# Designing a minibinder against the Mop domain of ModC 1

The site on this target poses a mixed chemical problem. Its β-strands offer backbone groups that need hydrogen-bond partners once water is displaced, while hydrophobic side chains sit among arginines, glutamates and small hydroxyl-bearing residues. A binder has to cover the greasy parts without stranding the polar ones.

The target is the Mop domain of molybdenum import ATP-binding protein ModC 1 from Bradyrhizobium diazoefficiens, and the binder is a 90-residue miniprotein. All structures and effects on binding described here are computed predictions, not laboratory measurements.

Target sequence: ASSILNVFRARITASLPHGDAEVTLVLTLETGHSGVPLLARITRRSFDALRLSIGAEVFAEELCGKLGDDG

Starting binder: MSLKELARELVELLSDEDYYKNFSKIKSIAKKIRKKGLKYEELEFDDGGEVDIFMSDNGTLNINVQPKKGTIFPLSLDKNDDFSIIKIRQ

In silico complex, binder last:
């Protein structure tokens, strides 16, 4: 795995419900407004527990391993 | 290992500031959870950690790990074994 982790400042720009139990958060990264937003699928319970609102600024990190992991 | 034991391991591994060094182990645990065949589960631990597990219609397993208030790790393991860890904190 990579030994370097980048932390991005991001803003929650949308919350998209999927039925009663799930929400997709749309995160826009501050350094790349023209780039692909980061999507995170969470439960309604988790969303409510975070007490986040649309427009909130957060710090985000992402790790993906498909290309280097045959697992 | 039981579901609760697997979820506790996730909480412990993701509580580490250097959690990213545990990527392969975290993915391995997610694969074991996928074998349980669950649609939706909510788990809570005595120390306040929470883990939500749910399967999307497209076959992606989602695991939300909140080791403590204010931080959530949405984990994603799709049907092709593409795995991602996101960390969101205030």
């Amino acid at each position: 795995a990579s030994s370097i982790l980048n932390v991005f400042r991001a803003r929650i720009t949308a919350s998209l419900p999927h039925g009663d139990a799930e929400v997709t958060l749309v995160l826009t990264l501050e350094t790349g407004h023209s780039g692909v937003p980061l999507l995170a699928r969470i439960t309604r319970r988790s969303f409510d527990a975070l007490r986040l609102s649309i427009g909130a600024e957060v710090f985000a990190e992402e790790l993906c391993g498909k290309l280097g992991d045959d697992g | 290992m039981s579901l609760k034991e697997l979820a506790r391991e996730l909480v412990e591994l993701l509580s580490d500031e250097d959690y990213y060094k545990n990527f392969s182990k975290i993915k391995s645990i997610a694969k074991k959870i996928r074998k349980k065949g669950l649609k939706y589960e909510e788990l809570e631990f005595d120390d306040g950690g929470e883990v939500d597990i749910f399967m999307s219609d497209n076959g992606t397993l989602n695991i939300n790990v909140q080791p403590k208030k204010g931080t959530i790790f949405p984990l994603s393991l799709d049907k092709n074994d593409d795995f991602s860890i996101i960390k969101i904190r205030q």

In the starting model, binder strand 5 pairs with the target strand running from Phe59 to Gly65, and binder helix 2 lies against target Leu5 and Leu63. Binder strands 1 to 4 cover a second patch, around target Arg41 to Ser46. Mutations are always in the binder, and each trial is built on and compared with the running best, initially the starting design.

## Trial 1: Lys87→Val and Gln90→Tyr

Binder Lys87, in strand 5, pairs its backbone with target Glu61 and also rests against that residue. The binder's terminal Gln90 touches target Leu52. With both mutated, predicted affinity decreases, and the pair is dropped.

Val87 keeps the backbone pairing and Tyr90 reaches target Leu50 as well as Leu52, but binder Tyr19 loses its hold on target Glu61. Removing a positive charge beside that glutamate may be the cost, although the two mutations cannot be separated.

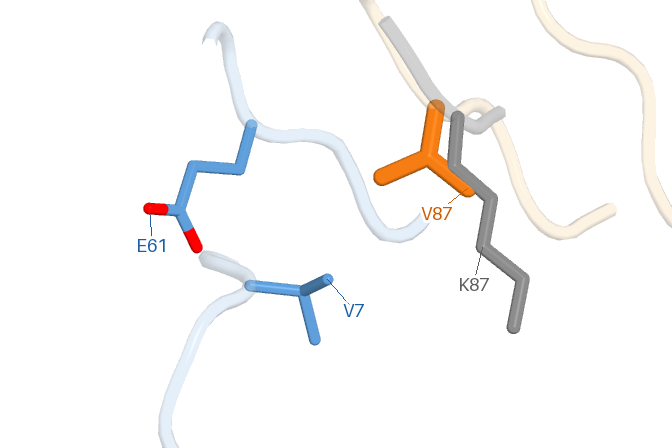
Lys87→Val beside target Val7 and Glu61, with the old side chain gray, the new one orange and target residues blue. These views use one predicted model apiece and draw its polar contacts as dashes; a bond that most other predictions lack is treated as absent in the text.

## Trial 2: Tyr40→Ala and Gln66→Glu

Tyr40 in binder strand 1 covers target Ala21 and Thr43, while Gln66 in strand 3 hydrogen-bonds to target Ser46. The modelled interaction gets weaker, so the starting design stays.

The new alanine makes no lasting contact, and the glutamate only grazes target Leu50. Giving up an aromatic packing surface and a hydrogen bond together probably explains the decline.

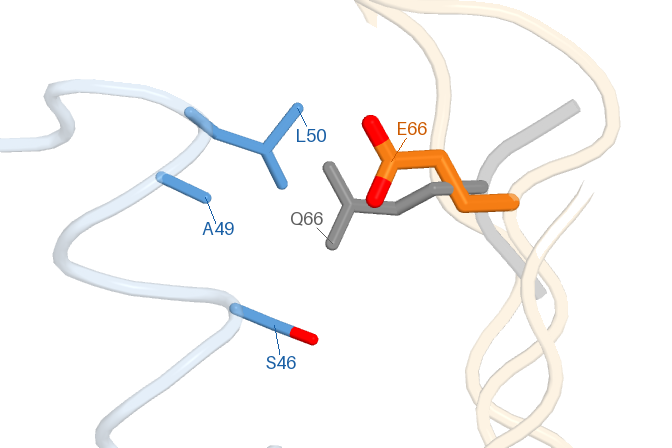
Gln66→Glu with target Ser46, Ala49 and Leu50.

## Trial 3: Tyr19→Ile and Ile72→Leu

From helix 2, binder Tyr19 lies against target Leu5 and hydrogen-bonds to target Glu61. Ile72 in binder strand 4 contacts target Ile42 and Leu50. These mutations are predicted to be deleterious and are not kept.

Ile19 contacts target Leu63 instead, leaving binder Tyr20 to bond with the glutamate. Leu72 retains the hydrophobic partners and also meets target Ser46, which loses its hydrogen bond to binder Gln66. Either the missing ring or the disturbance at the serine could be responsible.

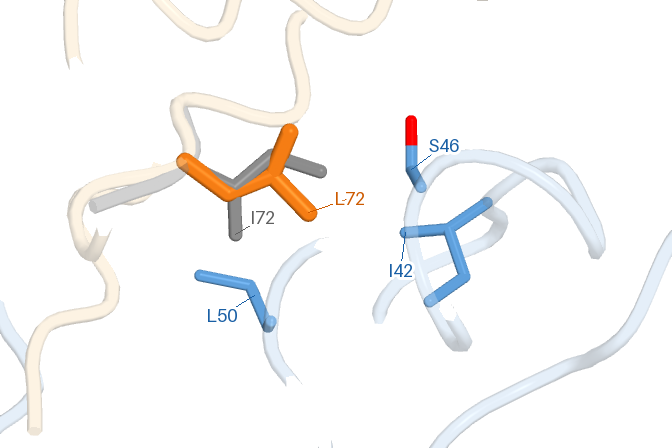
Ile72→Leu among target Ile42, Ser46 and Leu50.

## Trial 4: Tyr19→Lys, Asn62→Trp and Lys87→Phe

Binder Tyr19 and Lys87 both contact target Glu61, and Asn62 in binder strand 3 leans on target Arg41. The variant is slightly inferior by the score, leaving the running best unchanged.

Lys19 all but leaves the interface. Trp62 spreads over target Ala40 and Arg41, and Phe87 adds target Val7 while preserving the strand pairing. The extra aromatic packing may offset part of what is lost at binder position 19.

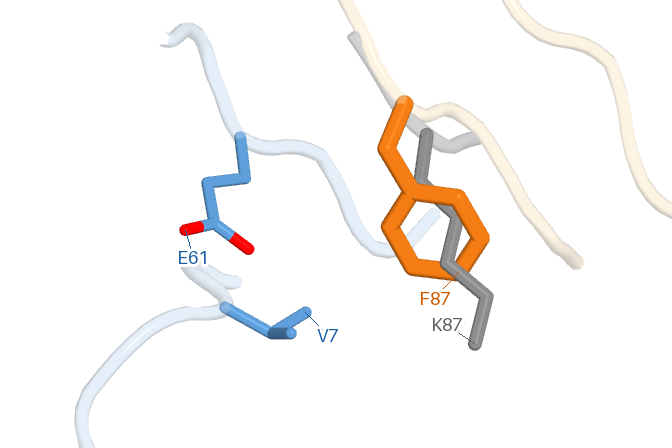
Lys87→Phe next to target Val7 and Glu61.

## Trial 5: Asn64→Leu and Arg89→Ile

Asn64, in binder strand 3, sits against target Ile42 and hydrogen-bonds to the backbone of target Arg41 and Thr43. Binder Arg89 pairs with target Phe59 at the end of strand 5. Predicted affinity decreases sharply, and both mutations are discarded.

The binder can no longer be placed reliably, so there are no new contacts to read. Leucine is close to asparagine in size but cannot satisfy backbone polar groups, which makes it a plausible cause, though Ile89 may contribute.

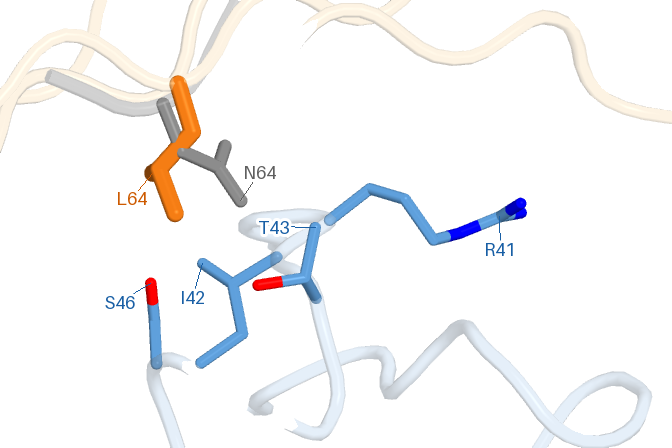
Asn64→Leu with target Arg41, Ile42, Thr43 and Ser46.

## Trial 6: Asn64→Leu, Arg89→Trp and Gln90→Met

The same replacement of binder Asn64 now comes with mutations of Arg89 and Gln90, which touch target Phe59 and Leu52 respectively. The combination is predicted to weaken binding greatly and is set aside.

This time the contacts can be read. Trp89 lies across target Val7 and Phe59 to Glu61, and Met90 meets target Leu50 and Leu52. Leu64 fits against target Ile42 and Thr43, but the hydrogen bonds to the backbone there are gone. Added packing at the binder's tail apparently cannot pay for covering those polar groups without a partner.

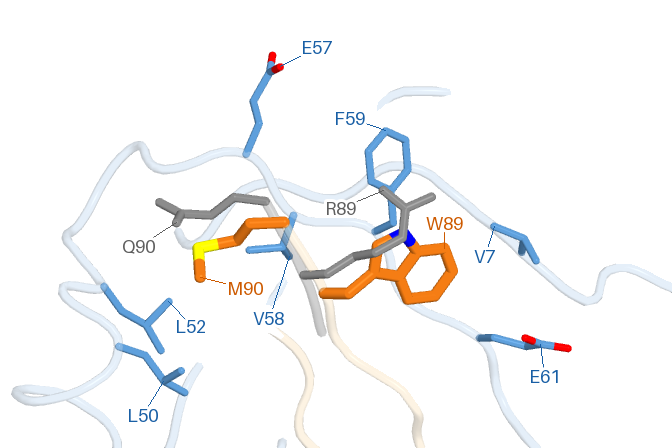
Arg89→Trp and Gln90→Met near target Val7, Leu50, Leu52, Phe59 and Glu61.

## Trial 7: Tyr40→Glu, Asn64→Ile and Pro74→Leu

Binder Tyr40 and Asn64 both engage target Thr43, and Pro74 in binder strand 4 rests on target Ala40 and Ile42. The modelled interaction gets much weaker, and nothing is carried forward.

No trustworthy arrangement of the complex emerges. Isoleucine, like leucine, lacks the amide that binds the target backbone, but with three mutations on one patch the blame may be shared.

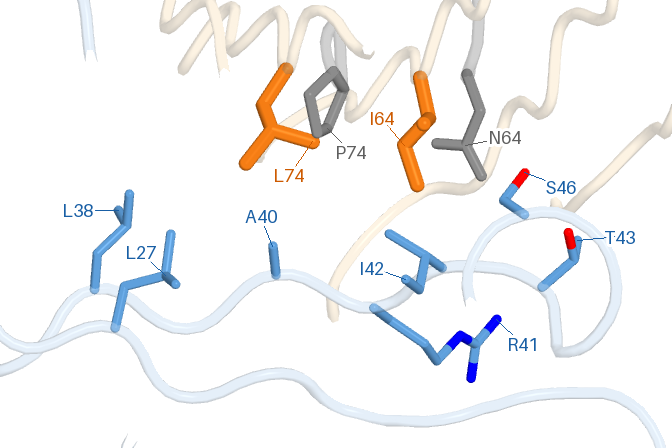
Asn64→Ile and Pro74→Leu with target Ala40, Arg41, Ile42 and Thr43.

## Trial 8: Glu50→His and Asn64→Trp

Glu50 in binder strand 2 only brushes target Arg45, whereas binder Asn64 bridges the target backbone on either side of Ile42. This pair is predicted to be strongly deleterious and is rejected.

Again the binding mode is too uncertain to interpret. An indole is probably too bulky here and cannot both donate and accept hydrogen bonds as an amide does. Every variant lacking Asn64 fares far worse, whatever accompanies it, which implicates that residue even though it is never mutated alone.

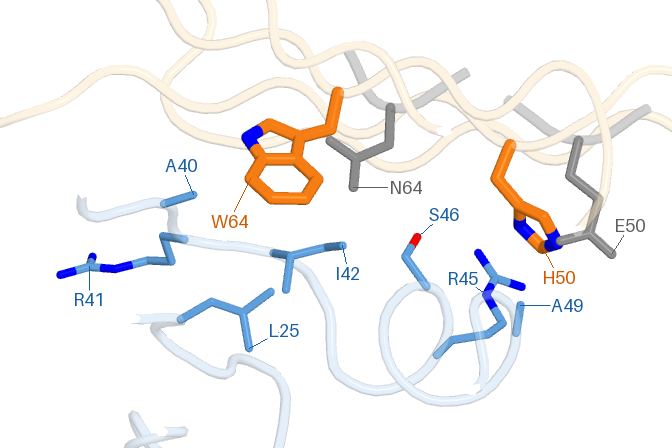
Asn64→Trp and Glu50→His with target Arg41, Ile42, Arg45 and Ser46.

## Trial 9: Ser28→Glu and Phe54→His

Ser28 in binder helix 2 has no stable partner. Phe54 in binder strand 2 spans target Glu22, Arg41, Ile42 and Thr43. Predicted affinity decreases, so the starting design remains the running best.

Glu28 stays out of contact. His54 forms a hydrogen bond to target Glu22 but lets go of the stretch from Arg41 to Thr43. A polar ring may suit this patch less well than a hydrophobic side chain, although an effect of the added negative charge cannot be excluded.

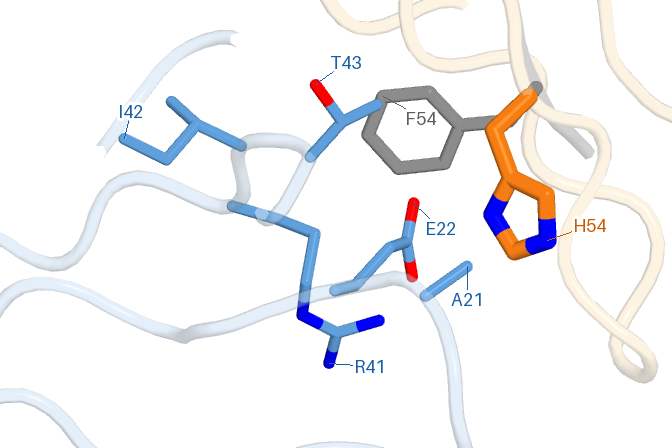
Phe54→His facing target Ala21, Glu22, Arg41, Ile42 and Thr43.

## Trial 10: Phe54→Leu and Met55→Asp

Here the broadly packed binder Phe54 changes along with its neighbour Met55, which skims target Glu22. The mutations are predicted to be roughly neutral and are not adopted.

Leu54 contacts only target Glu22, and Asp55 has no steady partner. Leucine thus gives up the same packing as histidine without the penalty, so lost contacts alone do not explain the previous trial. Staying nonpolar may matter, or new hydrogen bonds elsewhere, to target Ser2 and His18, may compensate.

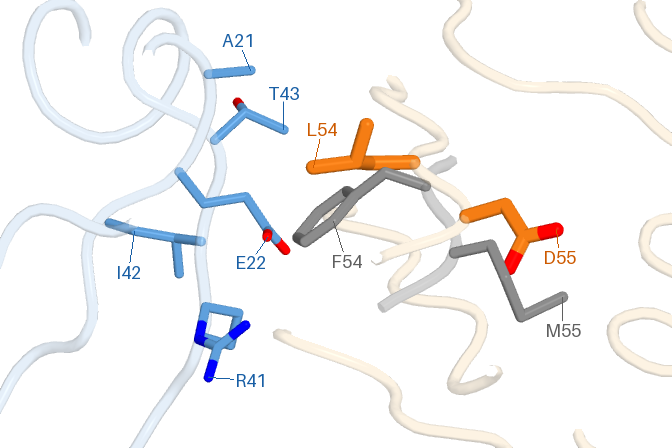
Phe54→Leu and Met55→Asp with target Glu22, Arg41, Ile42 and Thr43.

## Trial 11: Glu42→Ser and Ile86→Lys

Glu42 in binder strand 1 forms a salt bridge with target Arg45, and Ile86 in strand 5 nestles against target Leu38, Ala40 and Glu62. By the score this variant is inferior, and it is dropped.

Ser42 still hydrogen-bonds to the arginine. Lys86 gains a salt bridge to target Glu62 and a bond to the backbone of target Leu39, but loses target Ala40. The new ion pair probably fails to repay the lost one plus the cost of desolvating a lysine among nonpolar neighbours.

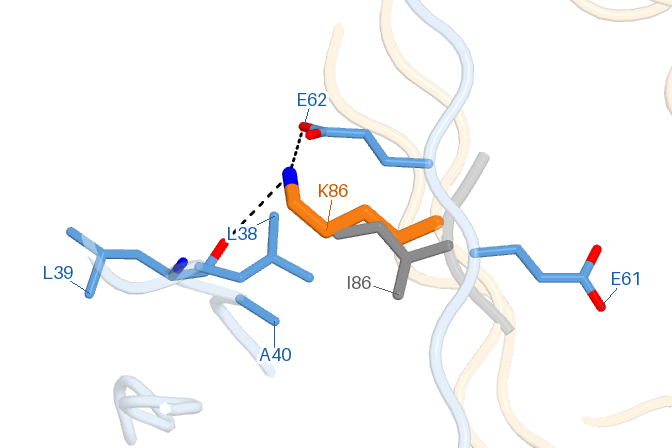
Ile86→Lys beside target Leu38, Leu39, Ala40 and Glu62.

## Trial 12: Pro74→Val and Phe83→Leu

Binder Pro74 touches target Ala40 and Ile42 from strand 4, and binder Phe83 pairs its backbone with target Gly65 from strand 5. The modelled interaction gets stronger, and this design becomes the running best.

Val74 contacts target Ala40, and Leu83 keeps the backbone bond. Nearby, binder Asn64 gains a hydrogen bond to target Ser46. The mutated residues' own contacts do not explain the gain. Valine suits a β-strand better than proline and may help the sheet settle, but Leu83 could also deserve the credit.

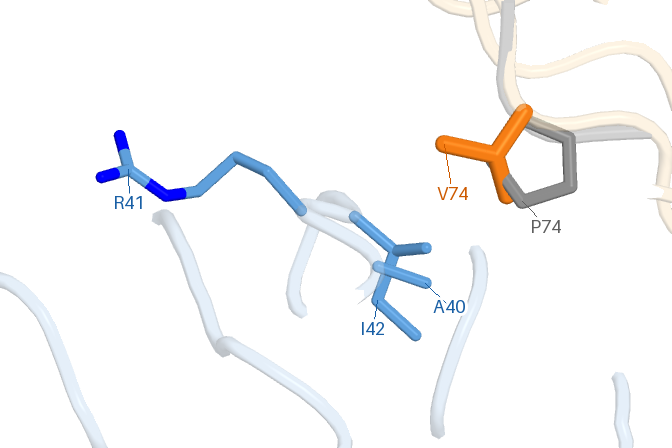
Pro74→Val with target Ala40, Arg41 and Ile42.

## Trial 13: Tyr19→Trp, Ser28→Lys and Asp57→Glu

In the new running best, binder Tyr19 touches target Leu5 and hydrogen-bonds to target Glu61. Binder Ser28 and the loop residue Asp57 make no lasting contact. Predicted affinity increases slightly, and all three mutations are carried forward.

Trp19 trades the hydrogen bond for packing across target Leu5, Glu61 and Leu63, while binder Lys87 gains a salt bridge to that glutamate. Lys28 remains free, and Glu57 just reaches target Arg41. Wider hydrophobic coverage could help, but the tryptophan's share is not isolated.

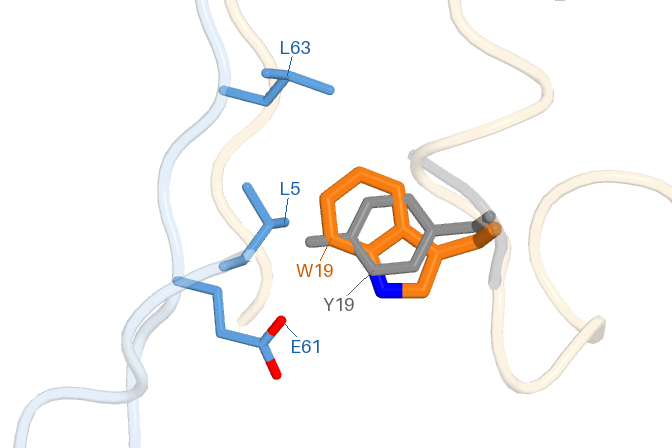
Tyr19→Trp with target Leu5, Glu61 and Leu63.

## Trial 14: Asp18→Asn and Trp19→Tyr

Asp18, in a binder loop, has glancing contact with target Ala1 and Ser2. Binder Trp19, lying over target Leu5, Glu61 and Leu63, returns to tyrosine. Predicted affinity is essentially unchanged, so the running best keeps Asp18 and Trp19.

Asn18 makes no stable contact, and Tyr19 recovers the hydrogen bond to target Glu61 without the tryptophan's packing. The two aromatics seem to offer comparable benefits by different means, which cautions against crediting the previous gain to tryptophan alone.

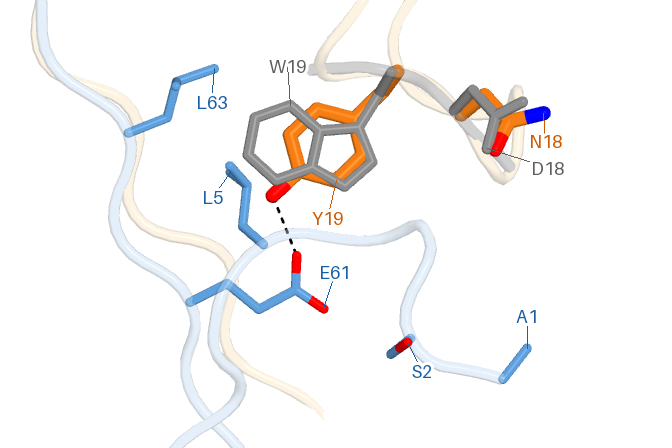
Trp19→Tyr and Asp18→Asn with target Ala1, Ser2, Leu5, Glu61 and Leu63.

## Trial 15: Lys27→Met and Gln90→Arg

Lys27 in binder helix 2 now scarcely meets target Asp69, and binder Gln90 rests on target Leu52. The pair is predicted to strengthen binding slightly and is kept.

Met27 lies against target Lys66 and Leu67, and that lysine also gains a salt bridge with binder Asp82 and a hydrogen bond with the backbone of binder Asn80. Arg90 makes only light contacts. A better-seated target loop is the likelier explanation, although neither mutation is tested alone.

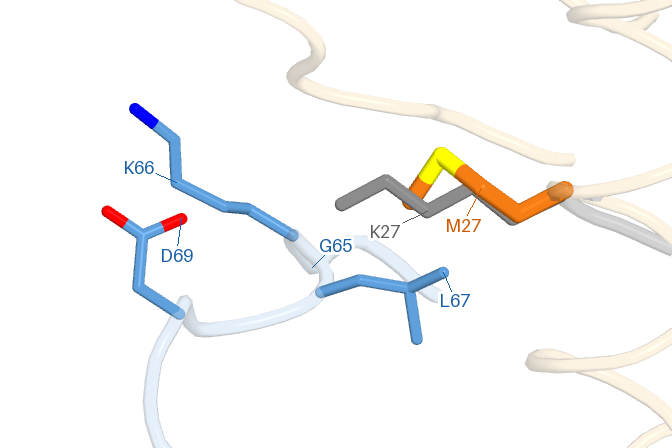
Lys27→Met alongside target Gly65, Lys66, Leu67 and Asp69.

## The resulting design

The best design overall is the one from trial 15: MSLKELARELVELLSDEDWYKNFSKIMKIAKKIRKKGLKYEELEFDDGGEVDIFMSENGTLNINVQPKKGTIFVLSLDKNDDLSIIKIRR

It carries Tyr19→Trp, Lys27→Met, Ser28→Lys, Asp57→Glu, Pro74→Val, Phe83→Leu and Gln90→Arg. It is far superior to the start by the score, and its interface is predicted with confidence.

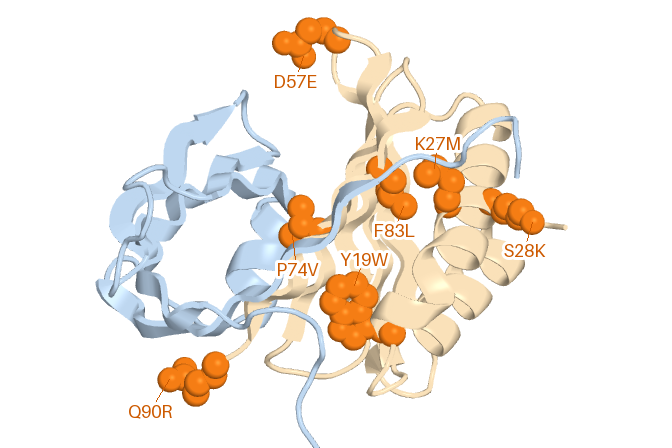
The final complex, with the target pale blue, the binder pale orange and side chains that differ from the start as orange spheres.

## What this target wants from a binder

The predictions favor a small amide at binder position 64, where asparagine satisfies the backbone of target Arg41 and Thr43. Around it, the favored designs keep Glu42, Glu44 and Asp52 facing target Arg45, with Tyr40 for packing and Gln66 for hydrogen bonding. Binder position 54 appears to prefer a hydrophobic side chain.

Along the target strand from Phe59 to Gly65, the best model pairs through the backbone of binder positions 83, 85, 87 and 89, with isoleucines at 86 and 88 and a lysine at 87 beside target Glu61. Binder Val74 and Leu83 together give the clearest predicted gain. On helix 2, the predictions favor tyrosine or tryptophan at 19 and, more tentatively, methionine at 27.

Above all, they argue against hydrophobic or bulky replacements for Asn64. Less firmly, they disfavor removing the ring at binder position 19 or 40, removing the charge at 42 or 87, and introducing a charge at 86. Extra hydrophobic contact is not expected to rescue a design that leaves the target's backbone without its hydrogen-bond partners.